Side-chain changes in a nanobody directed at a bacterial DUF7336 protein

A lone tryptophan, set in a loop, is the most distinctive residue of the site examined here on a bacterial DUF7336 domain-containing protein. The site also includes strands bearing valines, histidines and acidic residues. All structures and effects on binding were computed from modelled interfaces rather than measured.

Target sequence: MNTVFLLHHVHEFDDGHEDVKLIGVFSTEAFARAAQQKVADLPGFRERPAGFSIDEHQVDDHIGWLEGYVTIQQVGE

Starting nanobody (VHH): QVQLQESGGGLVQPGGSLRLSCAASGRHFSLFSIGWFRQAPGKGREFVASISGNGITTDYTDSVKGRFTISRDNAKNTMYLQMNNLKPEDTATYYCARNRKPGRLLSEEDVGHWGQGTQVTVSS

The predicted pose of the binder on its target:
Amino acid sequence: MNTVFLLHHVHEFDDGHEDVKLIGVFSTEAFARAAQQKVADLPGFRERPAGFSIDEHQVDDHIGWLEGYVTIQQVGE
Amino acid sequence: QVQLQESGGGLVQPGGSLRLSCAASGRHFSLFSIGWFRQAPGKGREFVASISGNGITTDYTDSVKGRFTISRDNAKNTMYLQMNNLKPEDTATYYCARNRKPGRLLSEEDVGHWGQGTQVTVSS
Repeated sequence: MNTVFLLHHVHEFDDGHEDVKLIGVFSTEAFARAAQQKVADLPGFRERPAGFSIDEHQVDDHIGWLEGYVTIQQVGE
Repeated sequence: QVQLQESGGGLVQPGGSLRLSCAASGRHFSLFSIGWFRQAPGKGREFVASISGNGITTDYTDSVKGRFTISRDNAKNTMYLQMNNLKPEDTATYYCARNRKPGRLLSEEDVGHWGQGTQVTVSS
């Protein structure tokens, strides 16, 4: 099995910022859709039903952060 | 807040090249497909190219295949369109577009955020 399905929910607020939740990772699209149905009527999700997405990802296909990262520190915060 | 700003447009002769850039703000850049649409005067906005969040999957409209190359640099929150062998029919305003949610970006209905556009004019 080299493919998984990620279920996300995106809620875009009135000021334009976004909240993105990874709800789960599933072996089949059918399992992802079942999970979506299970949470669709819960608070938050029911007010934004169009925010759900299921997208296919190849397992072991991609490595992110190949250049590493830099931490920026601010004094007094 | 997702904001998209295009640059790199201009006037070029047929056969020439241009490289468009789109700088994005906000979190989650690497989760979303991003791409280019274009609109010639008096015509509808049409899909040009898109690239998946991780940069592996690309899609192109037929008329630009082999001439245009889309790429992205997730560390810089920037997407690029290299346009080679430009033709007069490529003249349009080019818009950066990000998908409203994770998934493929192939049509206007997929778009959640638009840039303001950059003009590309191909004429002798």

Numbering runs sequentially along each chain, not by an antibody scheme. Each trial changed the best nanobody so far, termed the reference, and was compared with it.

1. P102L replaced a CDR3 proline resting against target His8. Following this change, predicted binding was essentially unaltered. Leucine kept that contact and formed a backbone hydrogen bond to target Ser53, but losses at binder Lys101 and Ile56 may have offset the gain.

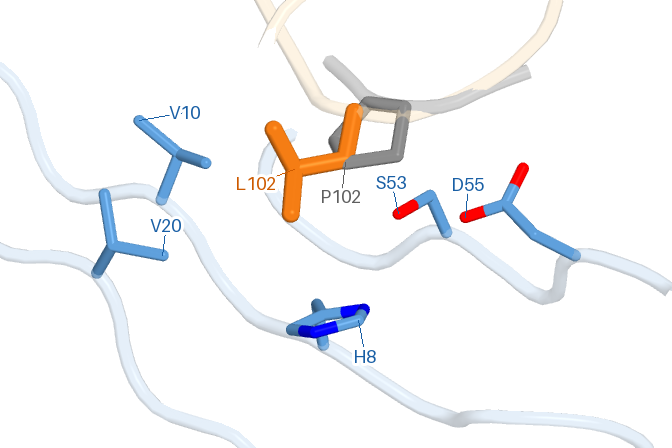
P102L near target His8, Val10 and Ser53, with the old side chain gray, the new one orange and target residues blue. Dashes in these pictures mark polar contacts in a single prediction; only those that persist from model to model count as bonds in the text.

2. P102I+L106D changed the same proline and a CDR3 leucine without steady target contact. Our calculations indicated that the pair was roughly neutral toward complex formation. Isoleucine reached target Val10 as well as His8 and the aspartate stayed unengaged, while binder Lys101 lost its hydrogen bonds to the target backbone.

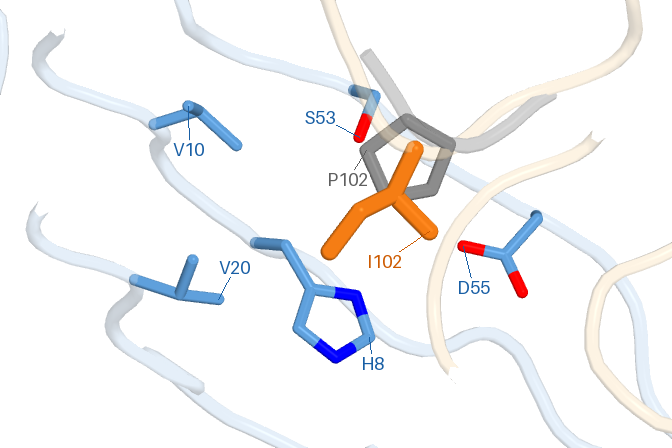
P102I near target His8, Val10 and Ser53.

3. H28K+R98A removed a CDR1 histidine lying against target Val20 and a CDR3 arginine salt-bridged to target Glu18. Bearing these substitutions, the binder was predicted to bind less strongly. It could not be placed reliably; the missing salt bridge is a plausible but unisolated cause.

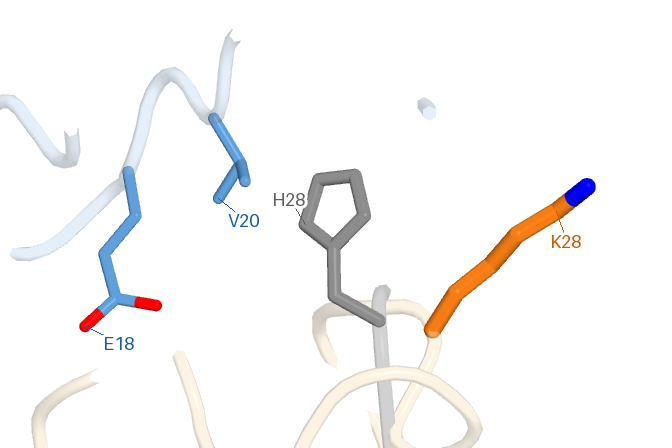
H28K beside target Glu18 and Val20.

4. L31W+G103P altered a CDR1 leucine grazing target Val20 and a CDR3 glycine grazing target Asp55. Following these changes, predicted binding was reduced. The binding geometry became uncertain, perhaps through tryptophan's bulk or proline's backbone constraint.

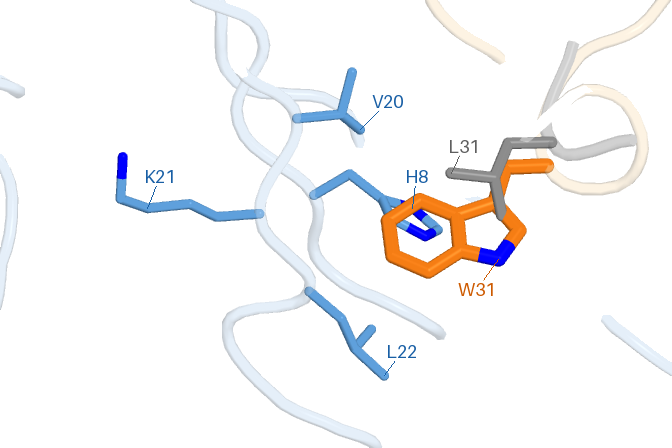
L31W near target His8, Val20, Lys21 and Leu22.

5. N54V+R100Y exchanged a CDR2 asparagine against target His62 and a CDR3 arginine at the edge of target Val10. Our calculations indicated that the pair disfavored complex formation. No dependable arrangement emerged, so contacts could not explain the decline.

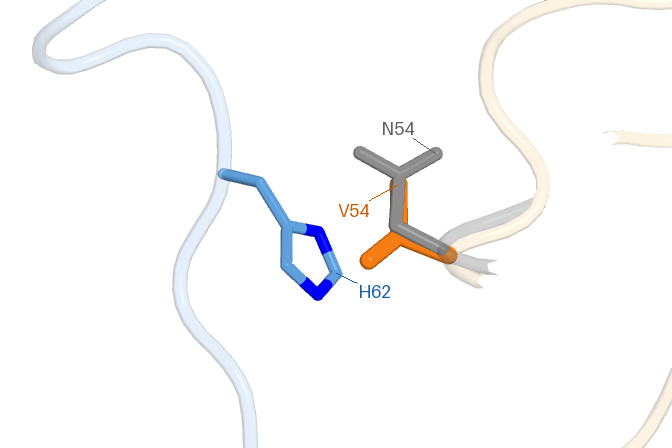
N54V beside target His62, with the variant laid onto the earlier design's pose.

6. H28E+L31F changed two CDR1 residues, one against target Val20 and one brushing it. The resulting binder was expected to bind less strongly. Its placement was uncertain; glutamate may have been repelled by target Glu18, or phenylalanine may have fitted poorly.

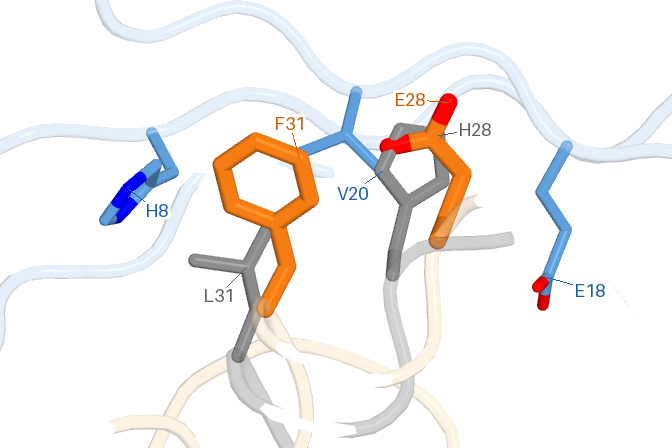
H28E+L31F near target His8, Glu18 and Val20.

7. K101L replaced a CDR3 lysine that touched target Ser53 and hydrogen-bonded to the backbone of target Ala50 and Phe52. Following K101L, predicted binding was enhanced, and this variant became the reference. Leucine lay against target Val10, Gly51 and Ser53, while binder Arg100 took over the bond to Ala50. A nonpolar side chain probably suited this surface better, being cheaper to bury than a charge.

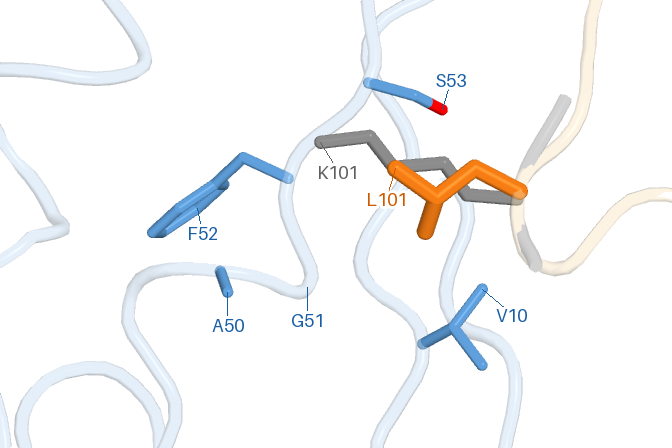
K101L among target Val10, Ala50, Gly51, Phe52 and Ser53.

8. I56Q+G103A changed a CDR2 isoleucine against target His62 and the glycine grazing target Asp55. Our calculations indicated that the pair favored complex formation, and both were retained. Glutamine hydrogen-bonded to the backbone of target Gln58 and touched Asp61 and His62, whereas alanine only skimmed the target. Binder His28 and Asn54 gained hydrogen bonds to the target's Glu18 backbone and His57, respectively, and binder Leu31 settled against target Val20. These added polar contacts may have helped, although neither change was tested alone.

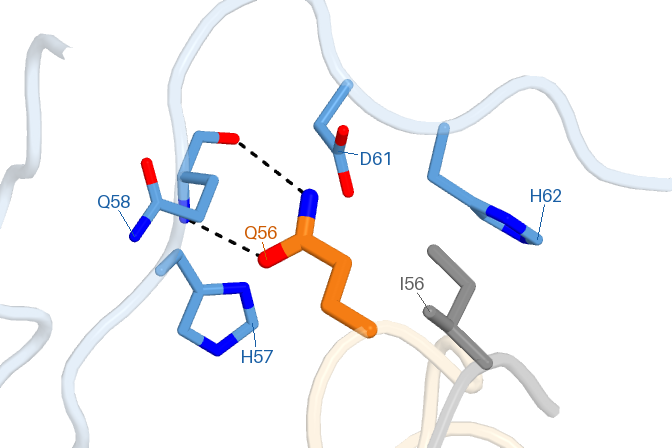
I56Q near target His57, Gln58, Asp61 and His62.

9. P102L+A103S altered the proline, now touching target His8 and Val10 and backbone-bonded to Ser53, and the lightly engaged alanine beside it. Bearing these substitutions, the binder was predicted to bind less strongly. Both new residues made backbone hydrogen bonds to Ser53, but leucine missed Val10 and binder Ala75 left target Trp65. The lost nonpolar contacts may have outweighed the extra bond.

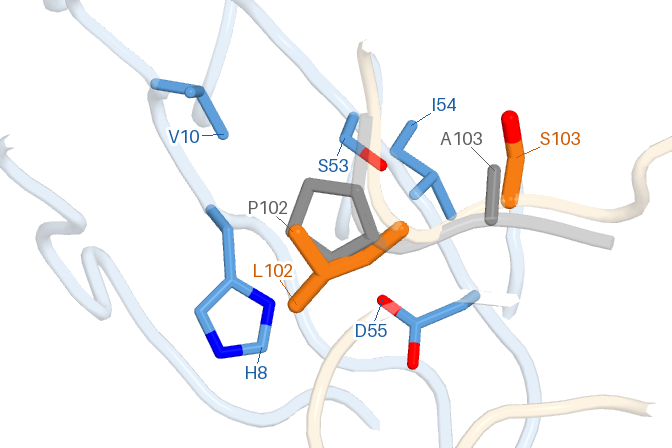
P102L+A103S near target His8, Val10, Ser53 and Asp55.

10. S30D replaced a CDR1 serine with no steady target contact. Following S30D, predicted binding was about the same, and the reference stood. Aspartate rested against target Trp65, a contact that apparently added little here.

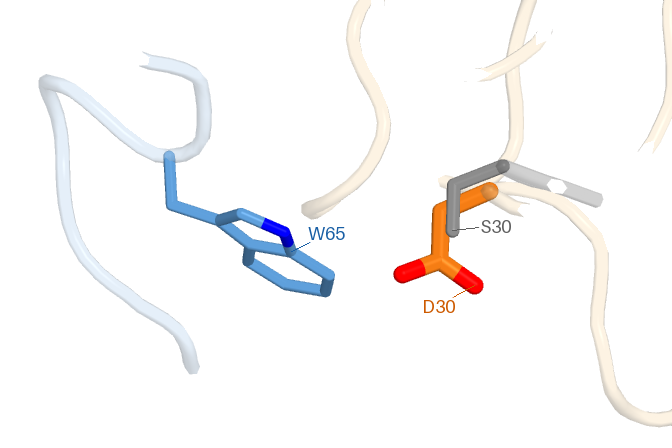
S30D beside target Trp65.

11. S52K+P102I changed an unengaged CDR2 serine and the proline contacting target His8, Val10 and Ser53. Our calculations indicated that the pair favored complex formation, making it the new reference. Lysine formed a salt bridge with target Asp55 and a hydrogen bond to the backbone of target Glu56, while isoleucine preserved proline's contacts. Binder Leu31, Asn54 and Ala75 each lost an interaction. The charge pairing offered the likeliest explanation, though it was not isolated.

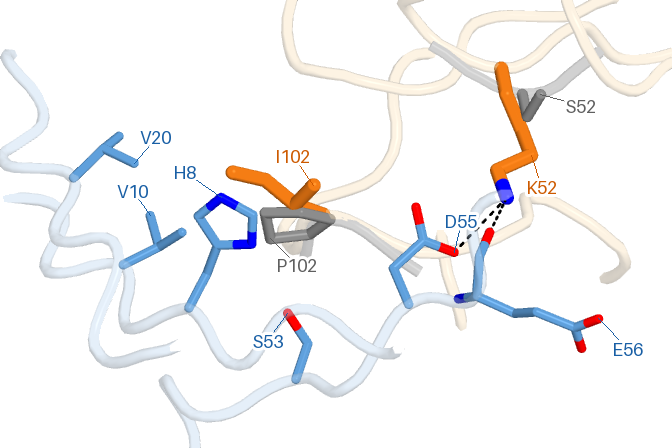
S52K+P102I near target His8, Val10, Ser53, Asp55 and Glu56.

12. R100V+A103P replaced the arginine bonded to the backbone of target Ala50 and the alanine skimming target Ser53 and Asp55. This binder was predicted to bind far less strongly, and could not be positioned with confidence. Valine's side chain cannot donate a hydrogen bond, and proline may have distorted CDR3.

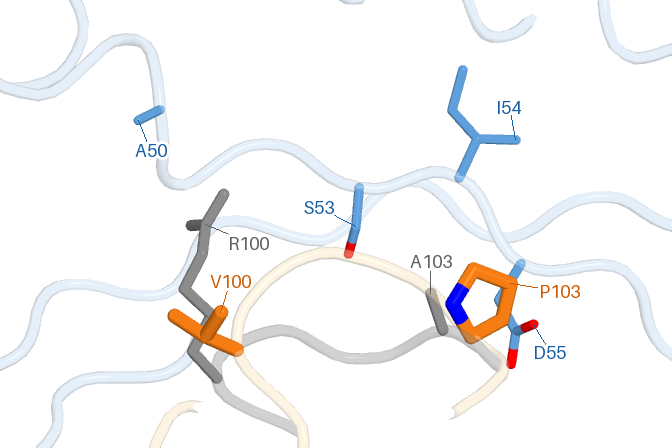
R100V+A103P near target Ala50, Ser53 and Asp55, with the variant laid onto the earlier design's pose.

13. S30K+R100V changed the same arginine and the serine, now brushing target Trp65. Following these changes, predicted binding was greatly reduced, again without a reliable geometry. Every replacement of Arg100 had accompanied a decline, suggesting that it mattered, although each came with a second change.

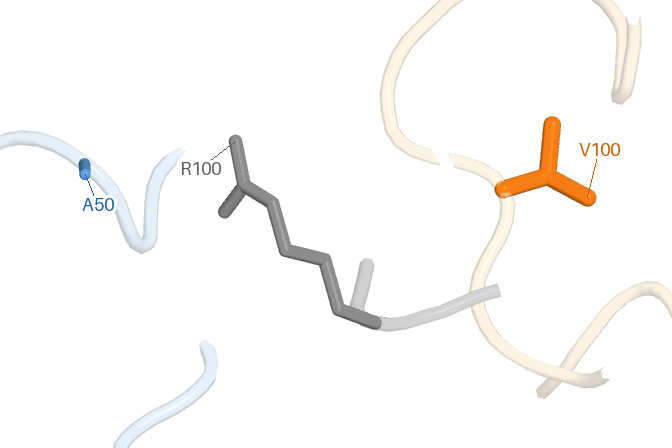
R100V beside target Ala50, with the variant laid onto the earlier design's pose.

14. Q56R+I102M altered the glutamine, by now only grazing target Asp61 and His62, and the isoleucine against target His8 and Val10. Our calculations indicated that the pair disfavored complex formation. Arginine salt-bridged to Asp61, but methionine traded Val10 for target Ser53 and Asp55, keeping His8. Binder His28 lost its hydrogen bond and Asn54 its contact with His62. The salt bridge apparently could not compensate.

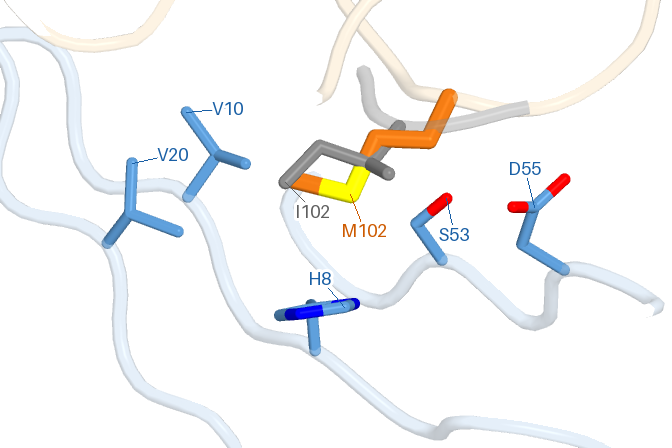
I102M near target His8, Val10, Ser53 and Asp55.

15. S30D+Q56S replaced the serine brushing target Trp65 and the glutamine grazing target Asp61 and His62. Bearing these substitutions, the binder was predicted to bind more strongly, and it became the reference. Aspartate and framework Asn74 lay against Trp65, the new serine met His62, and binder Leu31 regained target Val20. The earlier neutrality of S30D hinted that the small serine allowed closer seating, but the background had since changed.

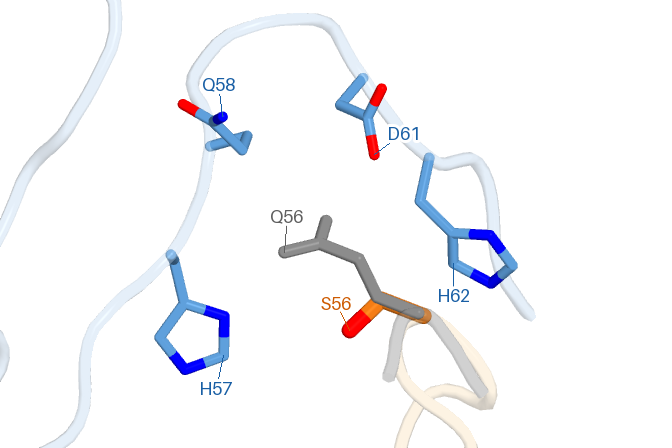
Q56S near target His57, Gln58, Asp61 and His62.

16. S56Y replaced that serine against target His62. Following S56Y, predicted binding was reduced. Tyrosine touched both target Asp61 and His62, so broader contact was not sufficient; its bulk may have suited this loop poorly.

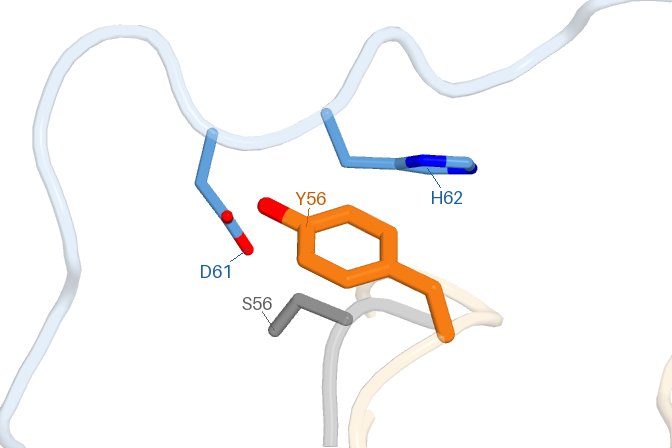
S56Y beside target Asp61 and His62.

17. G55A+S56E changed a CDR2 glycine grazing target His62 and the adjacent serine resting on it. Our calculations indicated that the pair disfavored complex formation. Alanine made no steady contact, and glutamate kept His62 but approached target Asp61. That repulsion may have contributed, although another, between binder Asp73 and target Glu67, disappeared.

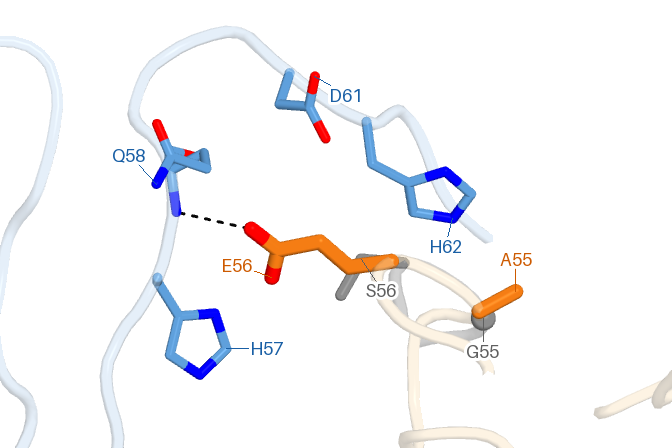
G55A+S56E near target His57, Gln58, Asp61 and His62.

The best design was that of trial 15, carrying S30D+S52K+Q56S+K101L+P102I+G103A, with Ser56 standing where the original isoleucine had been. Its interface was modelled with confidence, and its predicted binding far exceeded that of the starting nanobody.

Final sequence: QVQLQESGGGLVQPGGSLRLSCAASGRHFDLFSIGWFRQAPGKGREFVASIKGNGSTTDYTDSVKGRFTISRDNAKNTMYLQMNNLKPEDTATYYCARNRLIARLLSEEDVGHWGQGTQVTVSS

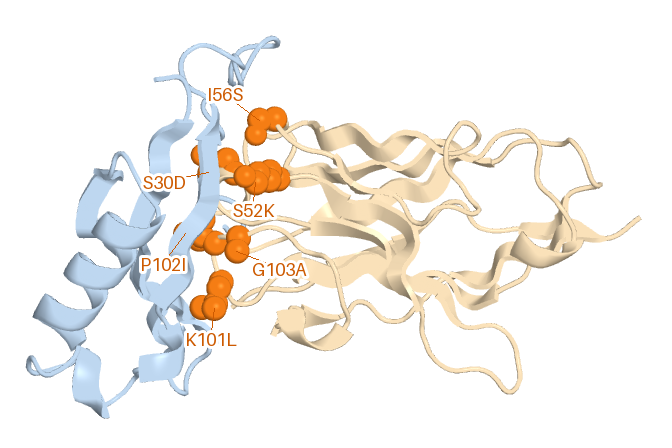
The final complex, with the target pale blue, the binder pale orange and side chains differing from the start as orange spheres.

For this target, the predictions favored nonpolar cover over His8, Val10 and Val20, supplied by binder Leu101, Ile102, Leu31 and Phe32. Around that patch they favored cationic partners for the acids, with binder Lys52 at target Asp55 and Arg98 at target Glu18, and donors for the target backbone, with binder His28 at Glu18 and Arg100 at Ala50. At the target's loops, small polar residues were preferred: binder Asn54 and Ser56 against His62, and Asp30 and Asn74 against Trp65. Tyrosine at binder position 56 was disfavored in isolation. On the weaker evidence of paired changes, the predictions also argued against an acid at that position, aromatic residues at 31, proline at 103, losing contact with target Val10, and replacing binder His28, Arg98 or Arg100.